# Reading a minibinder's interface with a CAP10 domain protein

The target is a glycosyl transferase CAP10 domain-containing protein from the PVC group of bacteria. The site centres on a helix near the start of its sequence and takes in neighbouring helices and loops.

Target sequence: MKQITNQRARKVLYYARGFSQQFLVPNAFYRSQLERKLARLGEYDRSEVERRVNYYNRLDADFQVSGDAALLKDIPFSSKTVYYYDLREILRHFPARAAVDYLFGDIYWIAERPSLVKSRPISEDNANSVVINMEKLRHFRPIRDELPYDEKIDKLVWRGAGWQEHRKEFLRRCCGHPLCDVGQVNTPEEGTPPEWNKPKMTVPEQLRYKFILSIEGNDVATNLKWISQSNSLCFMTKPKIESWFMEGCLVASKHYVEVRDDYADLGEKVEYYVRNPDEAKAIIKNSQDYYRSFCDPRLEELVSLLVVKKYLEKAGQY

The starting binder has 65 residues, forming two helices joined by an aspartate-rich loop.

Starting binder sequence: ERFENYAEKREKFLELLEEFFLKAYQVFENNDDDGDDDDDDDDEEYKKLDEIFIEFFKKAEKLFR

In silico complex, binder last:
């Protein structure tokens, strides 16, 4: 069955579903489902599920939640509504008087205490930041790409807002390269070159290109996930932030083409992959397989439940 | 008694949901971009819908209080 890819329709359905489930389906129903849903572990490779759970939740010592931790029965409504519903749909499976610490938004720092987050720095010392799958509507957007790689345009494309200094550094170095079709789509800041500004491109228009650049914003890059499922080759700097997509597990030259943080080698690498389509296609295949490992909703729910279960166990609440 | 109260609240909730769909649809008619996935405008993209949704959330919360 084909997935809905119209983002407008997905947004309306997402809100309607969350709104209806919150007010028409009692939490007791979800609590009654927990044991059955955890038993799904028997349907999957146990060592692989445990690897993912322990990747997201690295807590190995007991702790106490903060005095401000939210009770699961009283998670306050938030103007960050997609975060709220994504978190709520998992938490409502657990006892009402358990409590969690969490942070909504683009979290580019390591939490001061064990907290449920969308994103965290890739670091050996990030155990306080327990990753849960939030903002799924935006980050796990389905796309359709039926254009074979060989039929795509031999250029690199990027469109995005040029507010951050690292995006401006990219534009300064790459905007004029003959194999790059890159530009900013925001209102130009005074003193910036006018040639940086180009019209927006839809996802289908960008998918006409063989090479698509992914640049981290405040935390992770949204387009990394839809590029990864496509027939286009992803170019990016080494990831510094990770989320549910486990960006820290992506391997240069296997899942993506790595470029220097200063983009000095971008043009050279674009030229290389123009000349080396079989290597490009091998990376694309690996990227597609990587993305596909996140596409089983039953598994993703199971992993999410196990991450939270582990959090609550370490907090002495489960 | 509790069943009848729930049926009445459910009917009123469905009216709220219909109003939400209508207002959300108006936002999409005024925003004619259906394929762009630009990370930097996601707060702007959801701001109008978040405001509409929060309004109806408060109405539903009061109804089920």
């Amino acid at each position: 069955m084909k997935q809905i890819t119209n983002q407008r329709a997905r947004k309306v359905l997402y809100y309607a579903r969350g709104f209806s489930q919150q007010f028409l389906v009692p939490n007791a129903f979800y609590r009654s489902q927990l044991e059955r849903k955890l038993a799904r572990l028997g349907e999957y490779d146990r060592s692989e599920v445990e690897r993912r759970v322990n990747y997201y939740n690295r807590l190995d010592a007991d702790f106490q939640v903060s005095g401000d931790a939210a009770l699961l029965k009283d998670i306050p409504f938030s103007s960050k509504t997609v975060y709220y519903y994504d978190l709520r749909e998992i938490l409502r499976h657990f006892p009402a008087r358990a409590a969690v610490d969490y942070l909504f938004g683009d979290i580019y720092w390591i939490a001061e205490r064990p907290s449920l987050v969308k994103s965290r720095p890739i670091s050996e010392d990030n155990a306080n930041s327990v990753v849960i799958n939030m903002e799924k509507l935006r980050h796990f957007r389905p796309i359709r790409d039926e254009l074979p790689y060989d039929e795509k345009i031999d250029k690199l494309v990027w469109r995005g807002a040029g507010w951050q200094e690292h995006r401006k550094e990219f534009l300064r170095r790459c905007c004029g390269h003959p194999l790059c079709d890159v530009g900013q789509v925001n209102t130009p800041e005074e003193g910036t070159p006018p040639e940086w500004n180009k019209p927006k491109m839809t996802v289908p228009e960008q998918l006409r290109y063989k090479f698509i650049l992914s640049i981290e914003g405040n935390d992770v890059a949204t387009n990394l996930k839809w590029i990864s499922q496509s027939n286009s080759l992803c170019f990016m700097t080494k990831p510094k932030i990770e989320s549910w997509f486990m960006e820290g597990c992506l391997v240069a030259s296997k899942h993506y083409v790595e470029v220097r943080d200063d983009y000095a080698d971008l043009g050279e690498k674009v030229e290389y992959y123009v000349r080396n389509p079989d290597e490009a296609k091998a990376i694309i295949k690996n990227s597609q397989d990587y993305y596909r490992s996140f596409c089983d909703p039953r598994l993703e729910e199971l992993v999410s439940l196990l991450v939270v279960k582990k959090y609550l166990e370490k907090a002495g609440q489960y | 008694e509790r069943f009848e109260n729930y049926a009445e609240k459910r009917e009123k909730f469905l009216e709220l949901l219909e109003e939400f769909f209508l207002k959300a649809y108006q936002v999409f008619e005024n925003n004619d971009d259906d394929g762009d996935d630009d990370d930097d405008d996601d707060d702007e993209e959801y701001k109008k819908l978040d405001e509409i949704f929060i309004e109806f959330f408060k109405k539903a919360e009061k109804l089920f209080r």

Every structure and binding effect here is a computed prediction, not a laboratory measurement. Each candidate makes a few edits to the template, the best binder so far, and is compared with it. The template changes only when a candidate outranks it.

## The helices facing target F19 and F23

What happens with F13Y in helix 1 and F57V in helix 2? Predicted binding is reduced. In the template, binder F13 lies against target F19, S20, F23 and L24, and binder F57 against target Q22, F23 and F77. The candidate has no reliable pose, so we can only suspect that a hydroxyl on one ring, or the loss of the other, disturbs this largely hydrophobic patch.

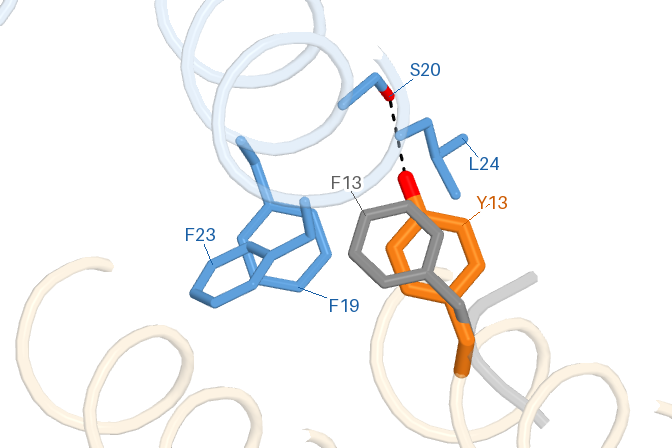
F13Y beside target F19, S20, F23 and L24, with the old side chain gray, the new one orange and target residues blue. Dashes in these pictures mark polar contacts in a single prediction; only those that persist from model to model count as bonds in the text.

How do E61Q and F64L fare, near the end of helix 2? The candidate ranks worse. Both original side chains rest on target F23. The edits remove a charge and a ring, but with no trustworthy placement of the binder, we cannot tell which matters.

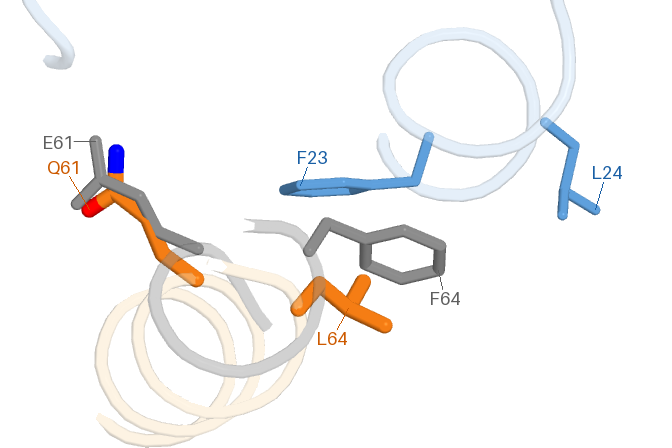
F64L and E61Q with target F23 and L24.

What if F64L comes with F53D and F57L instead? Predicted binding is essentially unchanged, though the pose shifts. Binder L57 and L64 still cover target F23. Binder D53 gives up the ring's contacts with target F19 and F77 but hydrogen bonds to target T81 and Y85. Position 53 apparently has room for polar chemistry, since hydroxyl groups lie within reach.

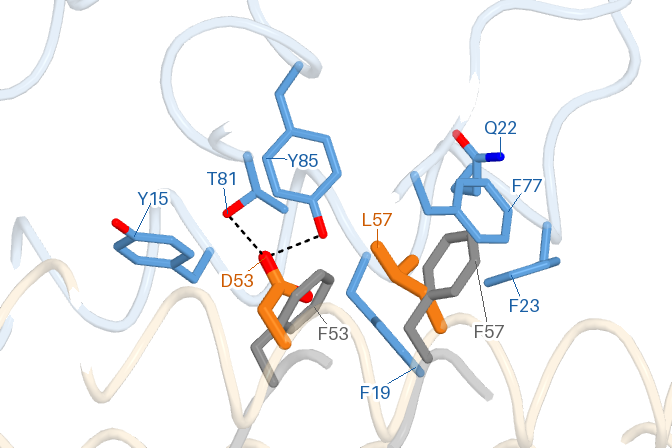
F57L and F53D among target Y15, F19, Q22, F23, F77, T81 and Y85.

## The middle of the binder and its acidic loop

Do F20Q in helix 1 and D50I in helix 2 make a difference? They are predicted to be tolerated, with no gain. Binder F20 packed on target Y15 and binder D50 hydrogen bonded to it. Now Q20 has no lasting partner, and I50 meets target F19. The binder adopts a different pose, so the tie says little about these residues in the original one.

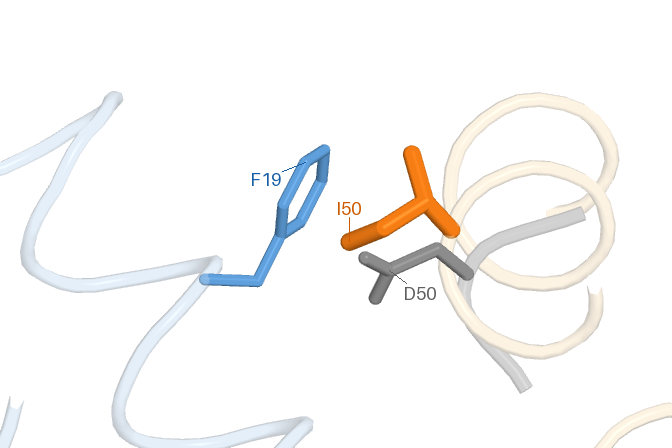
D50I near target F19, with the old binder superposed on the new pose.

Where do F21I in helix 1 and D41E early in helix 2 take us? Predicted binding is greatly improved, and this candidate becomes the template. Binder F21 packed on target V12 and A16, whereas the smaller I21 only grazes A16. Binder D41 had no stable contact, and E41 sits near the like charge of target E135. These contacts do not explain the gain, and neither edit can be credited alone.

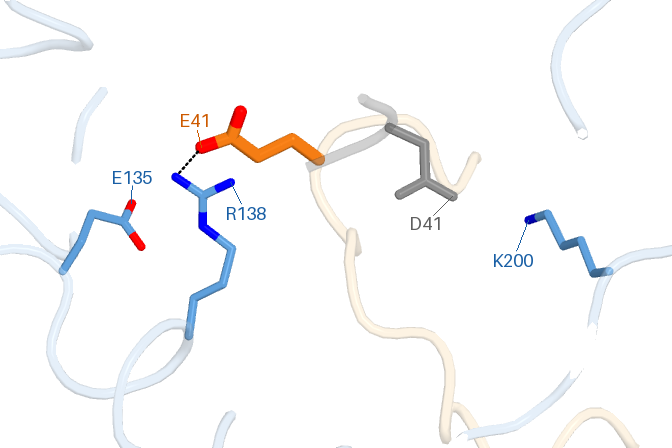
D41E with target E135, R138 and K200.

What about two shorter side chains in helix 2, E45D and E61S? This candidate comes out behind in the prediction. Binder E45 packed against target R8 and formed a salt bridge with it. D45 keeps the charge but loses the contact, probably for lack of reach. Binder S61 also retains little of the glutamate's contact with target F23.

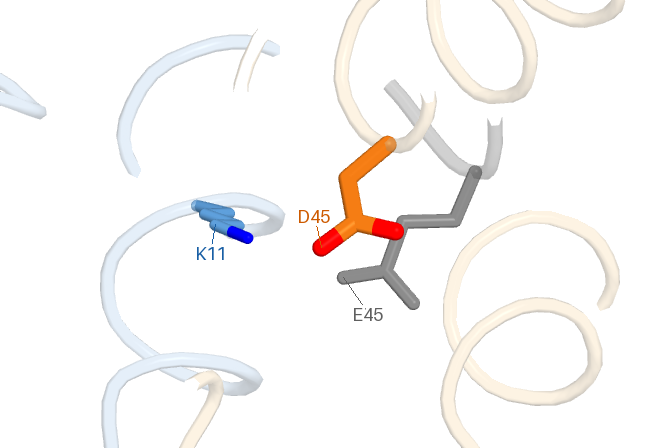
E45D near target K11, with the old binder superposed on the new pose.

How does the binder respond to D36P in the loop and I54A in helix 2? It is expected to be a stronger binder, and both edits enter the template. Binder D36 made a backbone hydrogen bond to target R141. P36 instead packs on target K200, while binder D37 forms a salt bridge with R141. Binder A54 still touches target F77, as the isoleucine did. Proline may help by stiffening the loop, although its effect is not isolated.

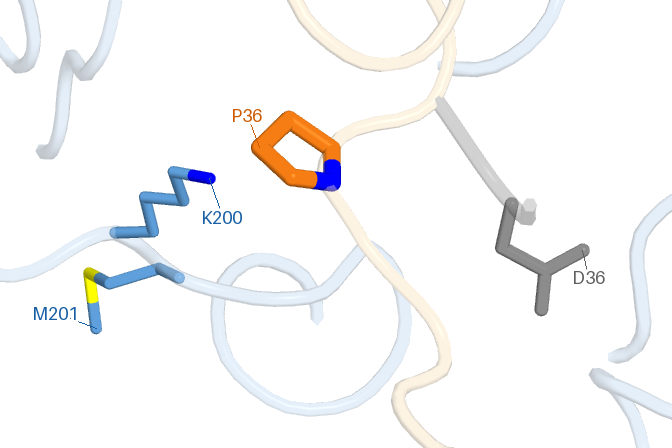
D36P beside target K200 and M201, with the old binder superposed on the new pose.

## Contacts along the target's first helix

What follows from D32G in the loop together with F64L? The candidate ranks far worse. Binder G32 makes a backbone hydrogen bond to target R8, which the aspartate only brushed, and L64 reaches target F19 as well as F23. However, the pose shifts, and binder F13 loses target S20, F23 and L24. That distant loss may outweigh the local gains.

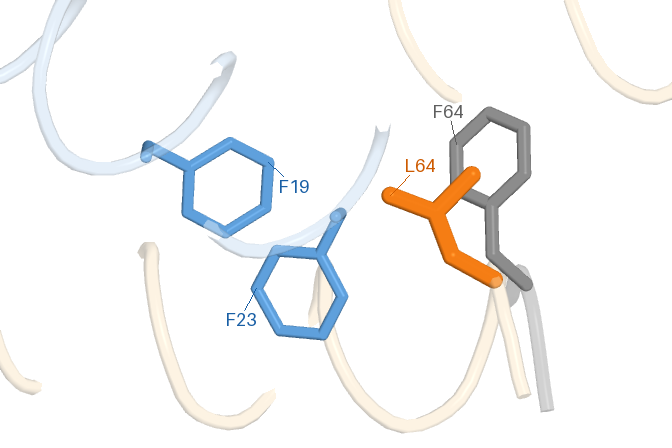
F64L with target F19 and F23, the old binder superposed on the new pose.

Suppose we restore isoleucine with A54I and add F57L? Predicted binding is reduced. Despite its size, binder I54 makes less contact with target F77 than alanine did. Binder L57 gains target F19 but loses Q22, and binder I21 loses target V12. Leucine at 57 was tolerated earlier alongside other edits, so the surrounding sequence may matter.

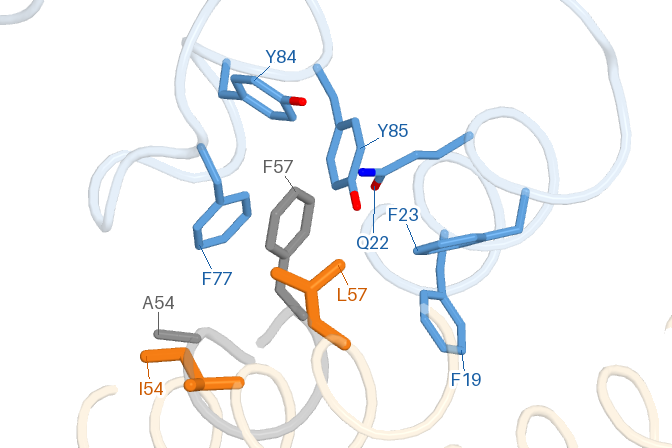
F57L and A54I with target F19, Q22, F23, F77, Y84 and Y85.

What do we get from the larger rings of F13W and F57W, combined with Y46E in helix 2? The set is predicted to be very damaging. Binder W57 extends to target Y84 and Y85, but W13 loses target F23. Binder Y46 packed against target K11, V82, L137 and R138. E46 trades all that for a salt bridge to R138, close to the like charge of target E135. One ion pair is probably a poor substitute for such broad packing.

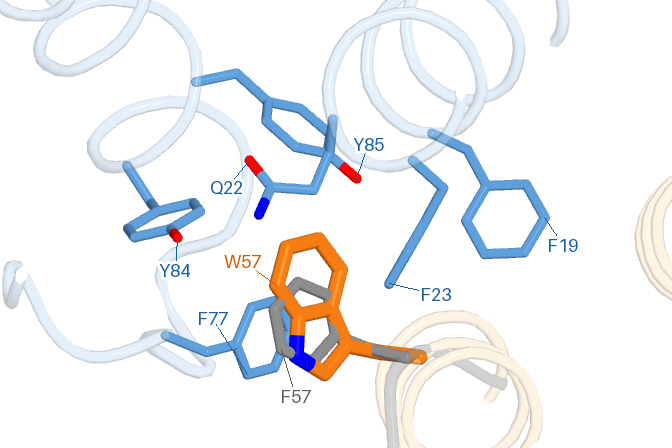
F57W among target F19, Q22, F23, F77, Y84 and Y85.

And the acidic pair F13D and D42E? This is expected to be a much weaker binder, and no dependable pose emerges. Binder D42, in helix 2, only skimmed target R138, and glutamate preserves its charge. F13D is the likelier cause, because a carboxylate would shed water with little compensation among target F19, F23 and L24.

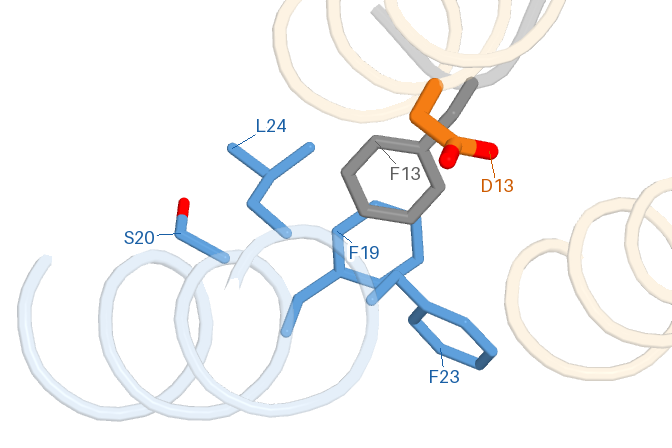
F13D with target F19, S20, F23 and L24.

How do F13K, L17V and Y46V work together? They fall far behind in the prediction. Binder K13 keeps only target L24, and V46 keeps only target K11. Binder V17, in helix 1, moves from target A16 to F19 and L24. Positions 13 and 46 both give up broad aromatic contact, which plausibly accounts for the drop.

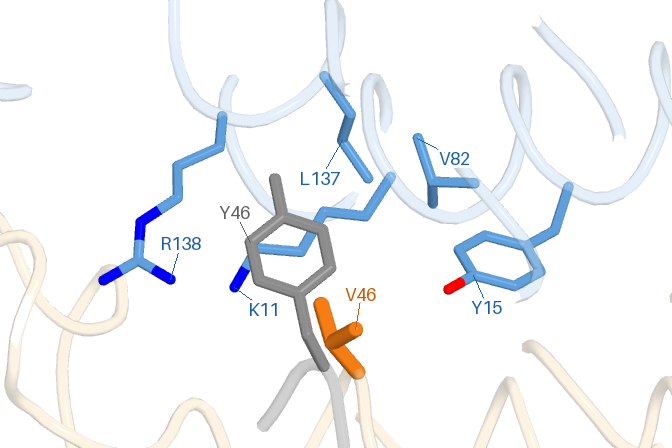
Y46V with target K11, Y15, V82, L137 and R138.

## Helix 2 and its polar neighbours

What is the effect of D32E, E45R and F57M? The candidate ranks worse. Binder E32 is as marginal at target R8 as the aspartate was, and M57 keeps the phenylalanine's partners while adding target F19. Binder E45, however, formed salt bridges with target R8 and K11, and R45 holds neither. Reversing the charge beside basic residues is the most plausible cost.

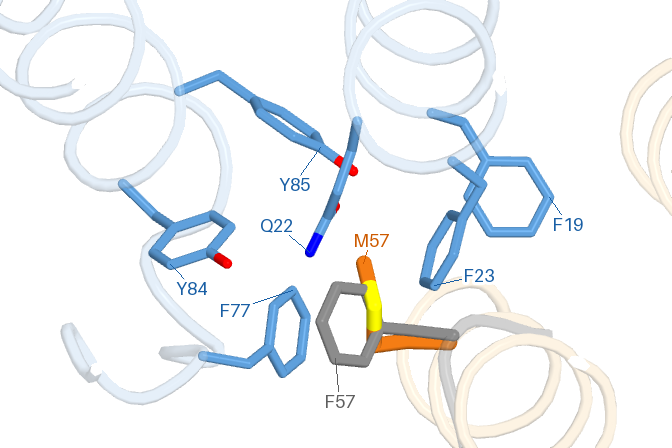
F57M among target F19, Q22, F23, F77, Y84 and Y85.

What becomes of the template with D50S and E61M? Predicted binding is sharply reduced. Binder M61 packs more fully on target F23, but S50 loses the aspartate's hydrogen bonds to target Y15 and T81. The pose shifts, and binder Y46 and L49 leave target K11. Since D50I also came with a changed pose, D50 may help position the helix.

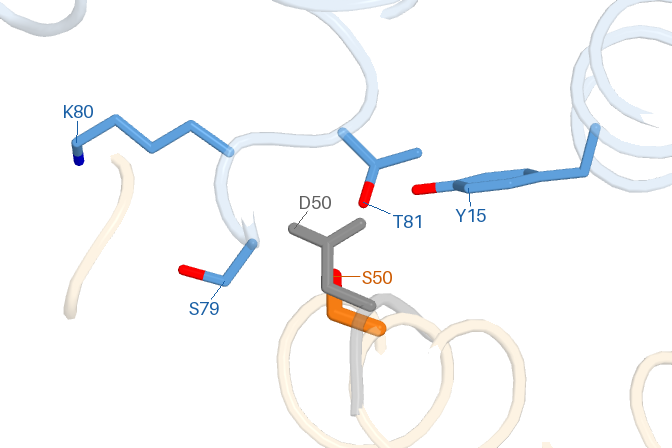
D50S with target Y15, S79, K80 and T81.

Do F57Y and F64M change the ranking? Predicted binding stays about level, so the template stands. Binder Y57 keeps the ring's packing and adds hydrogen bonds to target Q22 and Y84, while M64 still rests on target F23. Losses elsewhere, including the salt bridge from binder D37 to target R141, may offset the new bonds.

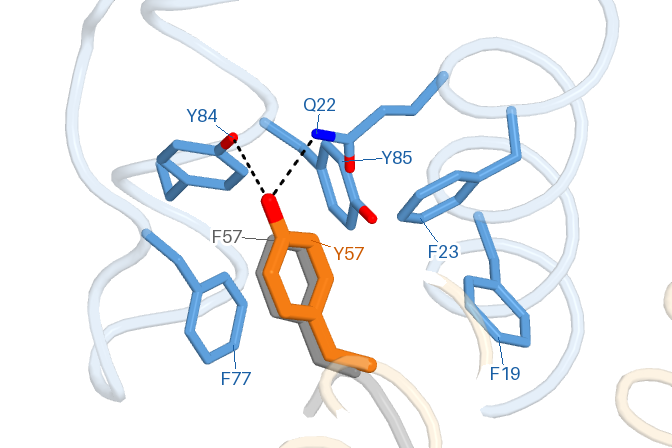
F57Y among target F19, Q22, F23, F77, Y84 and Y85.

What do D40K, F53H and F56Y, all in helix 2, bring? The candidate comes out ahead in the prediction and becomes the template. Binder K40 gives up the aspartate's hydrogen bond to target W163, and Y56 stays on target F19. Binder H53 loses F19 but keeps target Y15, F77, T81 and Y85, adding a hydrogen bond to Y85. Binder D42 also gains a salt bridge to target R138. Histidine plausibly suits this spot by combining a ring with the polar bonding that D53 showed, though the three edits share the credit.

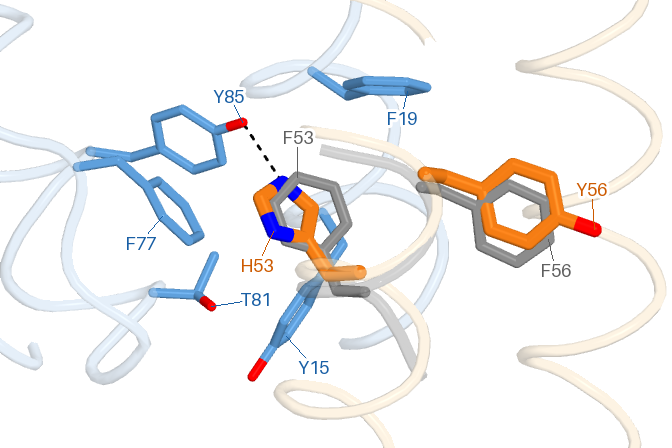
F53H and F56Y with target Y15, F19, F77, T81 and Y85.

## The interface as a whole

That candidate is the best overall. It carries F21I, D36P, D40K, D41E, F53H, I54A and F56Y, ranks far better than the starting binder, and has a confidently predicted interface.

Final binder sequence: ERFENYAEKREKFLELLEEFILKAYQVFENNDDDGPDDDKEDDEEYKKLDEIHAEYFKKAEKLFR

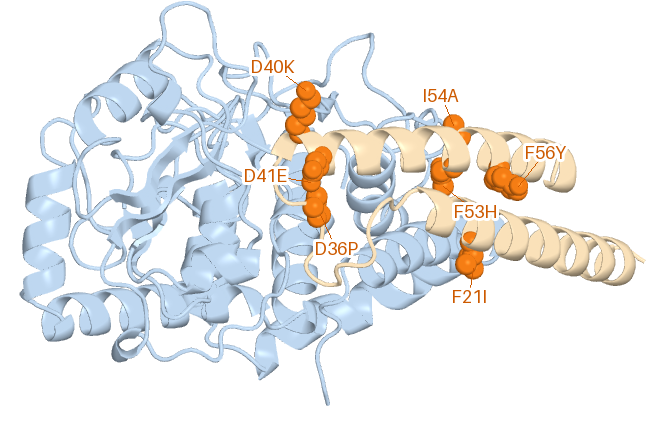
The final complex, with the target pale blue, the binder pale orange and side chains that differ from the start as orange spheres.

The predictions favor hydrophobic cover for target F19, F23 and L24, led by binder F13 and supported by F57 and F64. Every candidate replacing F13 ranks worse, although each carries other edits. Tyrosine at 57 with methionine at 64 is tolerated.

Around target Y15, T81 and Y85, they favor binder side chains that both pack and hydrogen bond: tyrosine at 46, aspartate at 50 and histidine at 53. Isoleucine at 21 and alanine at 54 suffice beside them. Target K11, R138 and K200 call for acidic partners, supplied by binder D38, E41, D42, D43 and E45, next to a loop with proline at 36.

The predictions argue against charge at binder position 13, losing the ring at 46, and shortening or reversing E45. They also caution against trusting a new local contact when it comes with a shift that pulls F13 or Y46 away from its partners.